Mutating a nanobody against KtrA

A histidine on a strand of the target marked this site, with small hydrophobic residues beside it and glutamates on the neighbouring helices. The target was the N-terminal RCK domain of Ktr system potassium uptake protein A (KtrA) from Bacillus subtilis.

Target sequence: NKQFAVIGLGRFGGSICKELHRMGHEVLAVDINEEKVNAYASYATHAVIANATEENELLSLGIRNFEYVIVAIGANIQASTLTTLLLKELDIPNIWVKAQNYYHHKVLEKIGADRII

Starting nanobody: QVQLVETGGGLVQPGGSLRLSCTASGFTFSSYWMRWVRQAPGKGLEWLSGINPDGSSTTYADSVKGRFTISRDNAKNTLYLQMNSLQPDDTAVYFCAAHSVTIVGGHYIIHGMAYWGQGTQVTVSS

Here is the predicted structure of the unmutated complex.
């Protein structure tokens, strides 16, 4: 039983929440969009409306307590990149990121994402 | 004991309207984030709408935006869903769900465990 945070609750992030929930893992589901948080609230231990590009918001959620953080921000490459950088600076052990395109993938490699999807 | 009871379902013709109610007891209704969810025959659960504890923020799934309106009356411990312009694909069992929340740093943390009602059937048929 591990603690996962999923940031970005689009099709990919939402699917990950459902699978982790089915497996019995603890999941913190995060999105800036209230509608997406509502849609996936029942597939997470906790669901929160927050802006993951703000360091103080990540800290207030206790993000450092999570072994895996999955960045599944889909439409906003800047938000995905900044969130990944913040998580790296906060020493998250396992940062998994969904890449949107080739250059996004290369940037995520440079930042030091642990797994790029 | 915690109870959520949905009423107001029934048979309606296409284009018609229904108003669903969900009456709560056994918990502090005004402190809970409330949702409407439906399940069409043979389908999974589809989230429709949510409303925060004081009623100041509402959200809708794209499939119902503009046709459905969520509201709450905290004095009566009752959640509502006004459904207009109903079509056959709105046929489903409709559930209300109640999630406790904690506020941390100005953010609602919605707890995933919810209280659920038993559901009310809505059938849209000509």
């Amino acid at each position: 039983n591990k603690q996962f945070a999923v940031i970005g609750l689009g099709r990919f992030g939402g699917s990950i929440c459902k699978e982790l929930h089915r497996m019995g893992h603890e999941v913190l589901a995060v999105d800036i969009n209230e509608e997406k948080v509502n849609a996936y609230a029942s597939y997470a231990t906790h669901a929160v409306i927050a802006n993951a590009t703000e360091e103080n918001e990540l800290l207030s959620l206790g993000i450092r307590n999570f072994e895996y953080v999955i960045v599944a921000i889909g439409a906003n490459i800047q938000a995905s990149t900044l969130t990944t950088l913040l998580l790296k600076e906060l020493d998250i052990p396992n940062i998994w990121v969904k890449a949107q395109n080739y250059y996004h993938h290369k940037v995520l490699e440079k930042i030091g994402a642990d797994r790029i999807i | 004991q915690v109870q959520l009871v949905e009423t107001g379902g029934g048979l309606v013709q296409p284009g018609g309207s229904l108003r669903l109610s969900c009456t709560a007891s056994g918990f502090t209704f005004s402190s809970y984030w409330m949702r409407w969810v439906r399940q069409a025959p043979g389908k999974g659960l589809e989230w429709l709408s949510g409303i925060n504890p004081d009623g100041s923020s509402t959200t809708y799934a794209d499939s119902v935006k503009g046709r459905f309106t969520i509201s709450r009356d905290n004095a009566k411990n009752t959640l509502y869903l006004q459904m207009n312009s109903l079509q056959p694909d709105d046929t489903a069992v409709y559930f209300c769900a109640a999630h406790s929340v904690t506020i941390v740093g100005g953010h609602y943390i919605i707890h995933g465990m919810a209280y659920w009602g038993q559901g009310t059937q809505v059938t849209v048929s000509s």

Numbering ran sequentially along each chain, with no antibody scheme. All structures and outcomes here were computed, and none was checked by experiment.

In the starting model, CDR3 followed the strand around target His46, with binder Ile110 and Gly112 making backbone hydrogen bonds to target Ala47 and Thr45. CDR1, CDR2 and the framework met the helix carrying target Glu34, Glu35 and Asn38. Each mutant was built on the baseline, the best design up to that point, and compared with it.

Relative to the starting baseline, Y108R was predicted to bind worse. Tyr108 in CDR3 had only grazed target Ala47, Val48 and Ile49. The arginine mutant could not be placed reliably, so its contacts offered no explanation, and it was dropped.

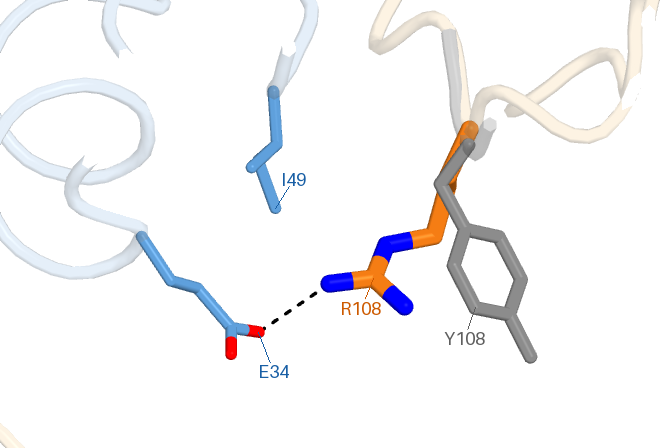
Y108R near target Glu34 and Ile49, with the old side chain gray, the new one orange and target residues blue. Throughout, dashed lines are the polar contacts of just the one model drawn; the text follows the consensus of the predictions, so the two can differ.

With S100K, I103T and Y108R included together, the binder was expected to outbind the baseline. Positions 100 and 103 in CDR3 had no lasting contact before or after, while Arg108 now formed a salt bridge with target Glu34. Binder Arg35 gained a hydrogen bond to target Asn38, and binder Leu45 and Trp116 met target Tyr43 and Ser42. Binder Trp33 lost its hold on target Glu34 and Asn38. Since Y108R alone had hurt, its effect apparently depended on its companions. All three were carried forward.

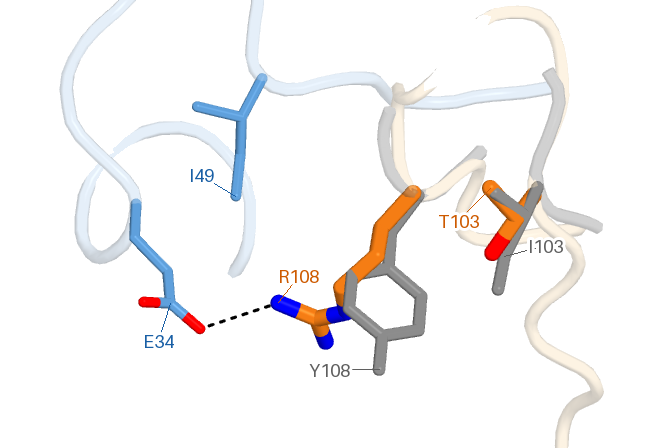
Y108R and I103T, with target Glu34 and Ile49.

H107R was flagged for a predicted loss of affinity. His107 in CDR3 had rested against target Val48, Ala50, Glu57 and Leu61 and hydrogen-bonded to the backbone of Ile49. Arginine kept most of this, adding a salt bridge to target Glu57 and a hydrogen bond to Ser60. However, it left target Leu61, and binder Ile109 came away from target Val48. The lost packing may have outweighed the new polar bonds. Histidine stayed.

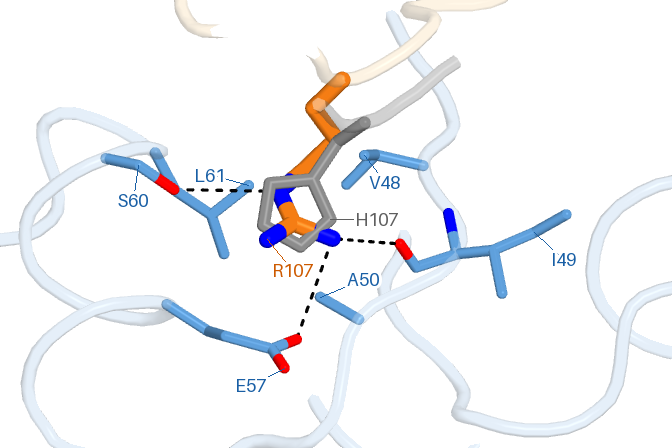
H107R among target Val48, Ile49, Ala50, Glu57, Ser60 and Leu61.

When H111F was introduced, modelled binding declined sharply. His111 in CDR3 had lain against target His46 and hydrogen-bonded to it. Phenylalanine is larger and lacks the ring nitrogens, and either difference could have mattered. The mutant had no dependable binding mode and was discarded.

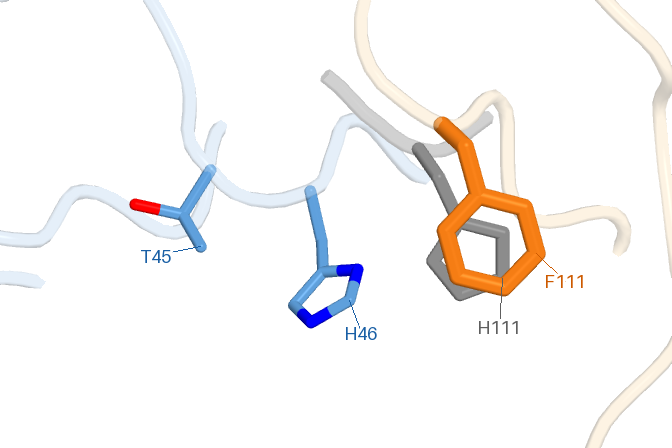
H111F beside target Thr45 and His46.

Taken alone, K100A was predicted to bind far less tightly than the baseline. Binder Lys100 had made no persistent contact with the target, yet with alanine the complex became uncertain. The contacts did not explain this, though an effect on the shape of CDR3 was possible. Lysine was retained.

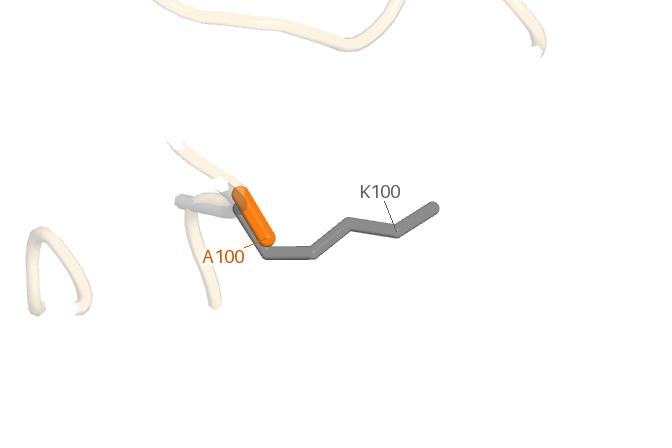
K100A, with no target residue close enough to be drawn.

With the reversion R108Y, the computed association seemed to deteriorate. The salt bridge to target Glu34 gave way to a light brush along target Ala47, Val48 and Ile49, and binder Leu45 and Trp116 lost their contacts with target Tyr43 and Ser42. This isolated a predicted benefit of arginine over tyrosine once the binder had Lys100 and Thr103, and arginine remained.

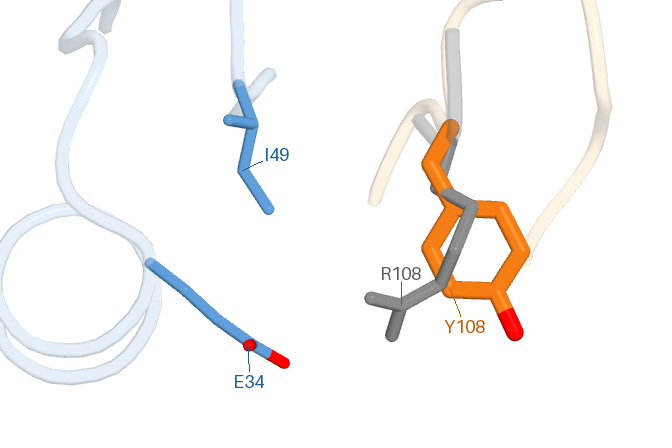
R108Y, with target Glu34 and Ile49.

Relative to the baseline, the combination of W33D, S56D and R108Y was predicted to bind about the same. Positions 33 in CDR1 and 56 in CDR2 had no stable contact before or after, and tyrosine again removed the salt bridge. Binder Arg35, Trp47 and Thr59 gained packing against target Asn38, Glu35 and Glu34, respectively, while binder His107 lost target Ile49 and Ala50, and binder Leu45 lost target Tyr43. One or both aspartates seemed to offset the cost of R108Y. The baseline was unchanged.

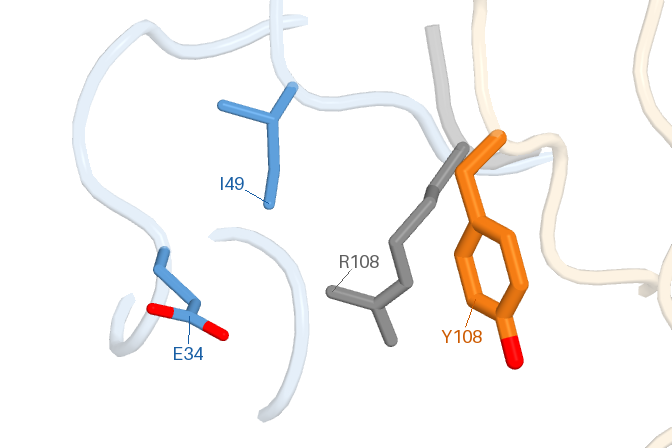
R108Y in the triple mutant, with target Glu34 and Ile49.

As long as it carried R108L, the binder was expected to underperform the baseline. Leucine, like tyrosine, only skimmed the target strand and had no charge to offer target Glu34. Binder Trp33 regained its original contacts, but the hydrogen bonds from binder Arg35 to target Asn38 and from binder His111 to target His46 were lost, along with the contact at target Tyr43. The mutation was set aside.

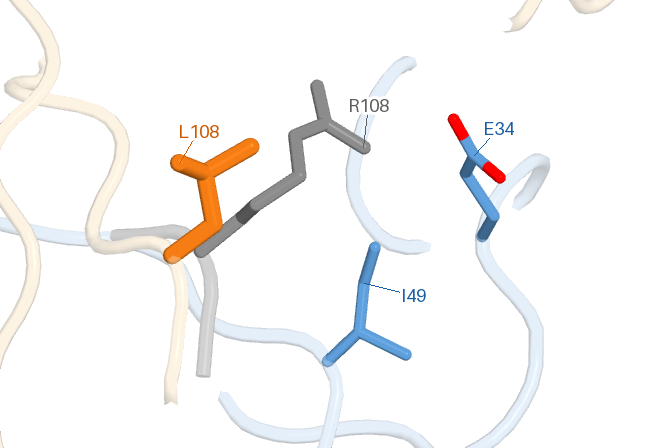
R108L, with target Glu34 and Ile49.

I110F drew a flag for a large predicted loss of affinity. Ile110 in CDR3 had both paired its backbone with target Ala47 and nestled against that residue. The mutant could not be positioned with confidence, perhaps because a bulky ring crowded a spot where the two backbones had to stay close. Isoleucine was kept.

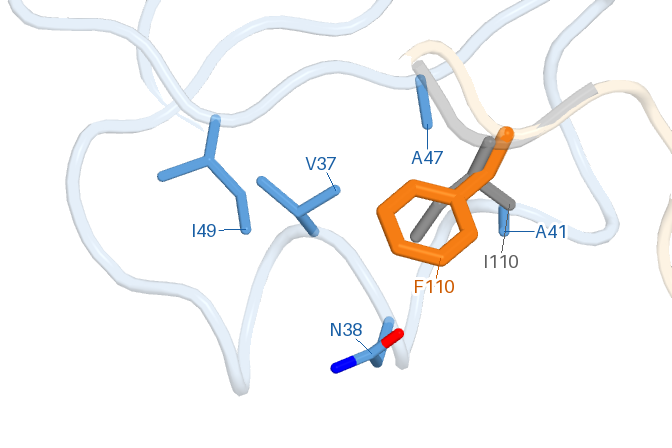
I110F among target Val37, Asn38, Ala41, Ala47 and Ile49.

When W33L was introduced, predicted binding improved greatly. Trp33 in CDR1 had no consistent contact in this baseline, and leucine only brushed target Asn38. Around it, binder Trp47 settled against target Glu35, binder Thr59 met target Glu34, and binder Ser57 hydrogen-bonded to that same glutamate. Hydrogen bonds from binder Arg35 to target Asn38 and from binder His107 to the target Ile49 backbone were lost, as was the contact at target Tyr43. A smaller side chain may have let its neighbours sit better on the helix, which would also fit the mutant containing W33D. This became the baseline.

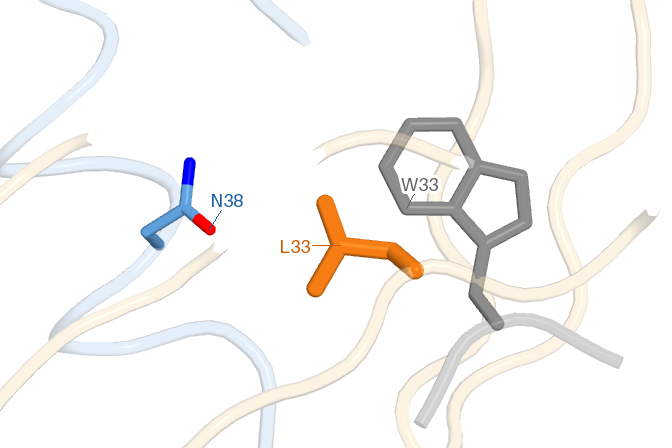
W33L beside target Asn38.

Taken alone on the new baseline, I110F was again predicted to bind far less tightly. Binder Ile110 had kept its backbone bond and packing with target Ala47, and phenylalanine once more left the complex unresolved. The change in CDR1 had apparently made no room for the ring, and the mutant was dropped.

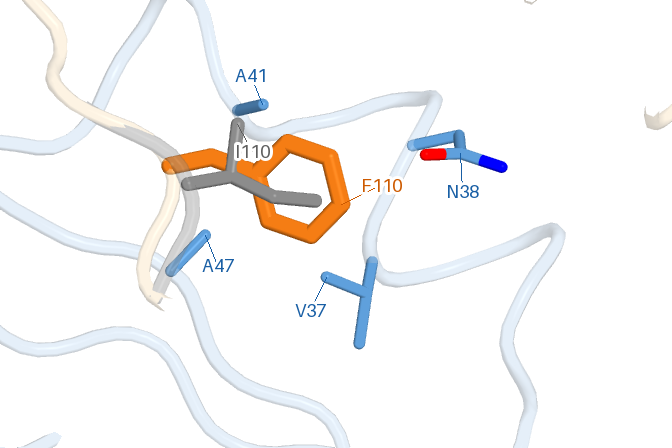
I110F, with target Val37, Asn38, Ala41 and Ala47.

With R108W, the modelled association seemed to deteriorate severely. In this baseline binder Arg108 only grazed target Ala47, Val48 and Ile49, so a broken salt bridge could not be blamed. The tryptophan mutant had no trustworthy placement, leaving the cause open. Arginine stayed.

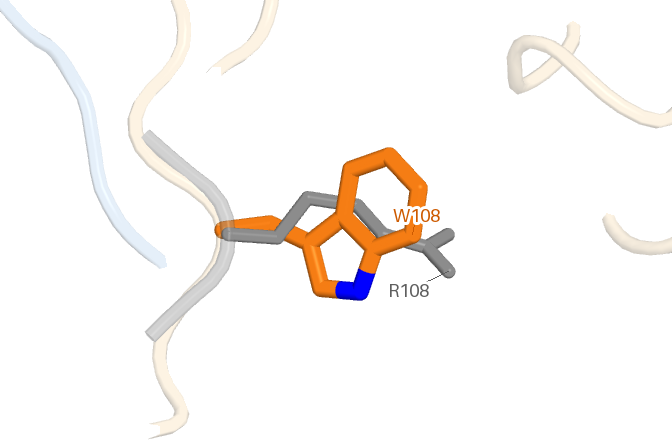
R108W, with no target residue near enough to be drawn.

Relative to the baseline, T102I, H107R and H111G together were predicted to bind far worse. In CDR3, Thr102 had made no regular contact, His107 had lain against target Val48, Glu57, Ser60 and Leu61, and His111 had leaned on target His46. No reliable complex emerged. Both histidines had been sensitive to replacement before, but the loss could not be assigned to any one mutation, and none was kept.

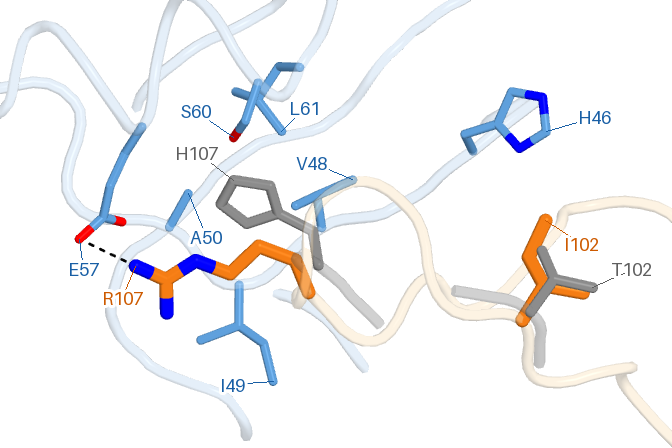
H107R and T102I, with target residues including His46, Val48, Glu57 and Leu61.

As long as H99W was included, the binder was expected to fall far short of the baseline. His99, at the start of CDR3, had sat against target Ala41 and Ser42 in the loop between helix and strand. The mutant's position was uncertain, possibly because tryptophan was too large for that space. It was discarded.

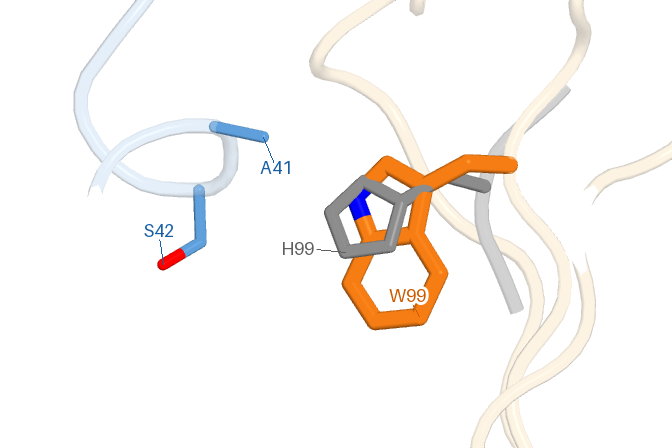
H99W beside target Ala41 and Ser42.

H107N was flagged for a large loss of computed affinity. Binder His107 had hydrogen-bonded to target Ser60 while covering target Val48, Glu57 and Leu61, and the mutant gave no convincing arrangement. Asparagine can still form hydrogen bonds, so this result and H107R together suggested that the shape of the ring mattered. Histidine was retained.

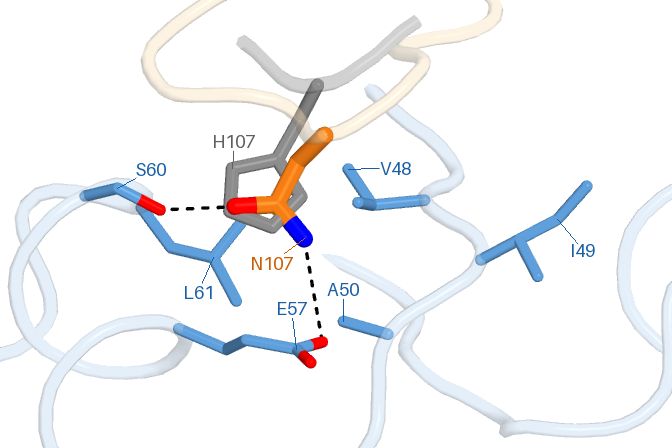
H107N among target Val48, Ile49, Ala50, Glu57, Ser60 and Leu61.

When I109H was introduced, predicted binding improved. Ile109 in CDR3 had rested against target His46 and Val48. Histidine preserved both contacts and added a hydrogen bond to target His46, and binder Arg35 and Thr59 gained hydrogen bonds to target Ser42 and Asn38. A polar ring probably suited this partly polar patch better than a hydrocarbon side chain. The mutation was kept.

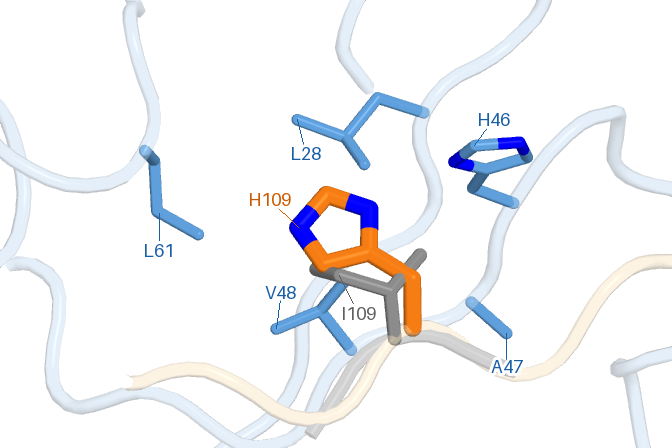
I109H among target Leu28, His46, Ala47, Val48 and Leu61.

The best design carried W33L, S100K, I103T, Y108R and I109H. It was predicted to bind far better than the start, with a confidently modelled interface.

Final nanobody: QVQLVETGGGLVQPGGSLRLSCTASGFTFSSYLMRWVRQAPGKGLEWLSGINPDGSSTTYADSVKGRFTISRDNAKNTLYLQMNSLQPDDTAVYFCAAHKVTTVGGHRHIHGMAYWGQGTQVTVSS

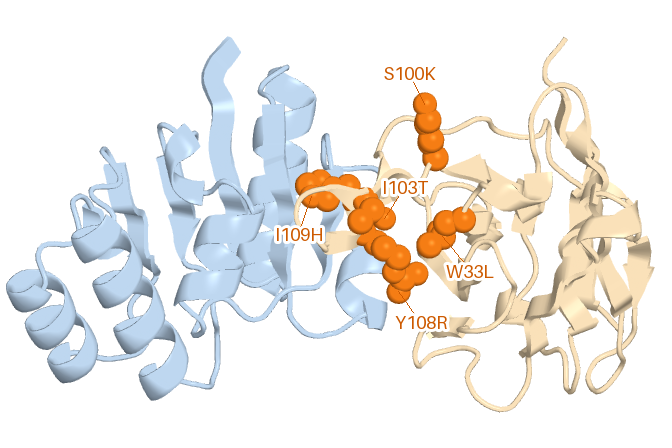
The final complex, with the target pale blue, the binder pale orange and the side chains that differ from the start as orange spheres.

Along the target strand, the predictions favored a CDR3 that paired its backbone with target Thr45 and Ala47 through binder Gly112 and Ile110. They favored histidines at binder positions 109 and 111 against target His46, at 107 against target Val48, Glu57, Ser60 and Leu61, and at 99 near the target loop. Around the helix, binder Arg35, Ser57 and Thr59 supplied hydrogen bonds, Trp47 supplied packing and Lys65 formed a salt bridge with target Glu35. These were never varied, nor was binder Asp62, whose like charge lay near the same glutamate.

At the margins of the interface, the predictions preferred leucine to tryptophan at binder position 33, lysine to alanine at 100, and arginine at 108 once Lys100 and Thr103 were present. They argued against larger aromatic side chains at 99, 110 and 111, against tryptophan at 108, and against trading the ring at 107 for arginine or asparagine, even when the trade added a salt bridge.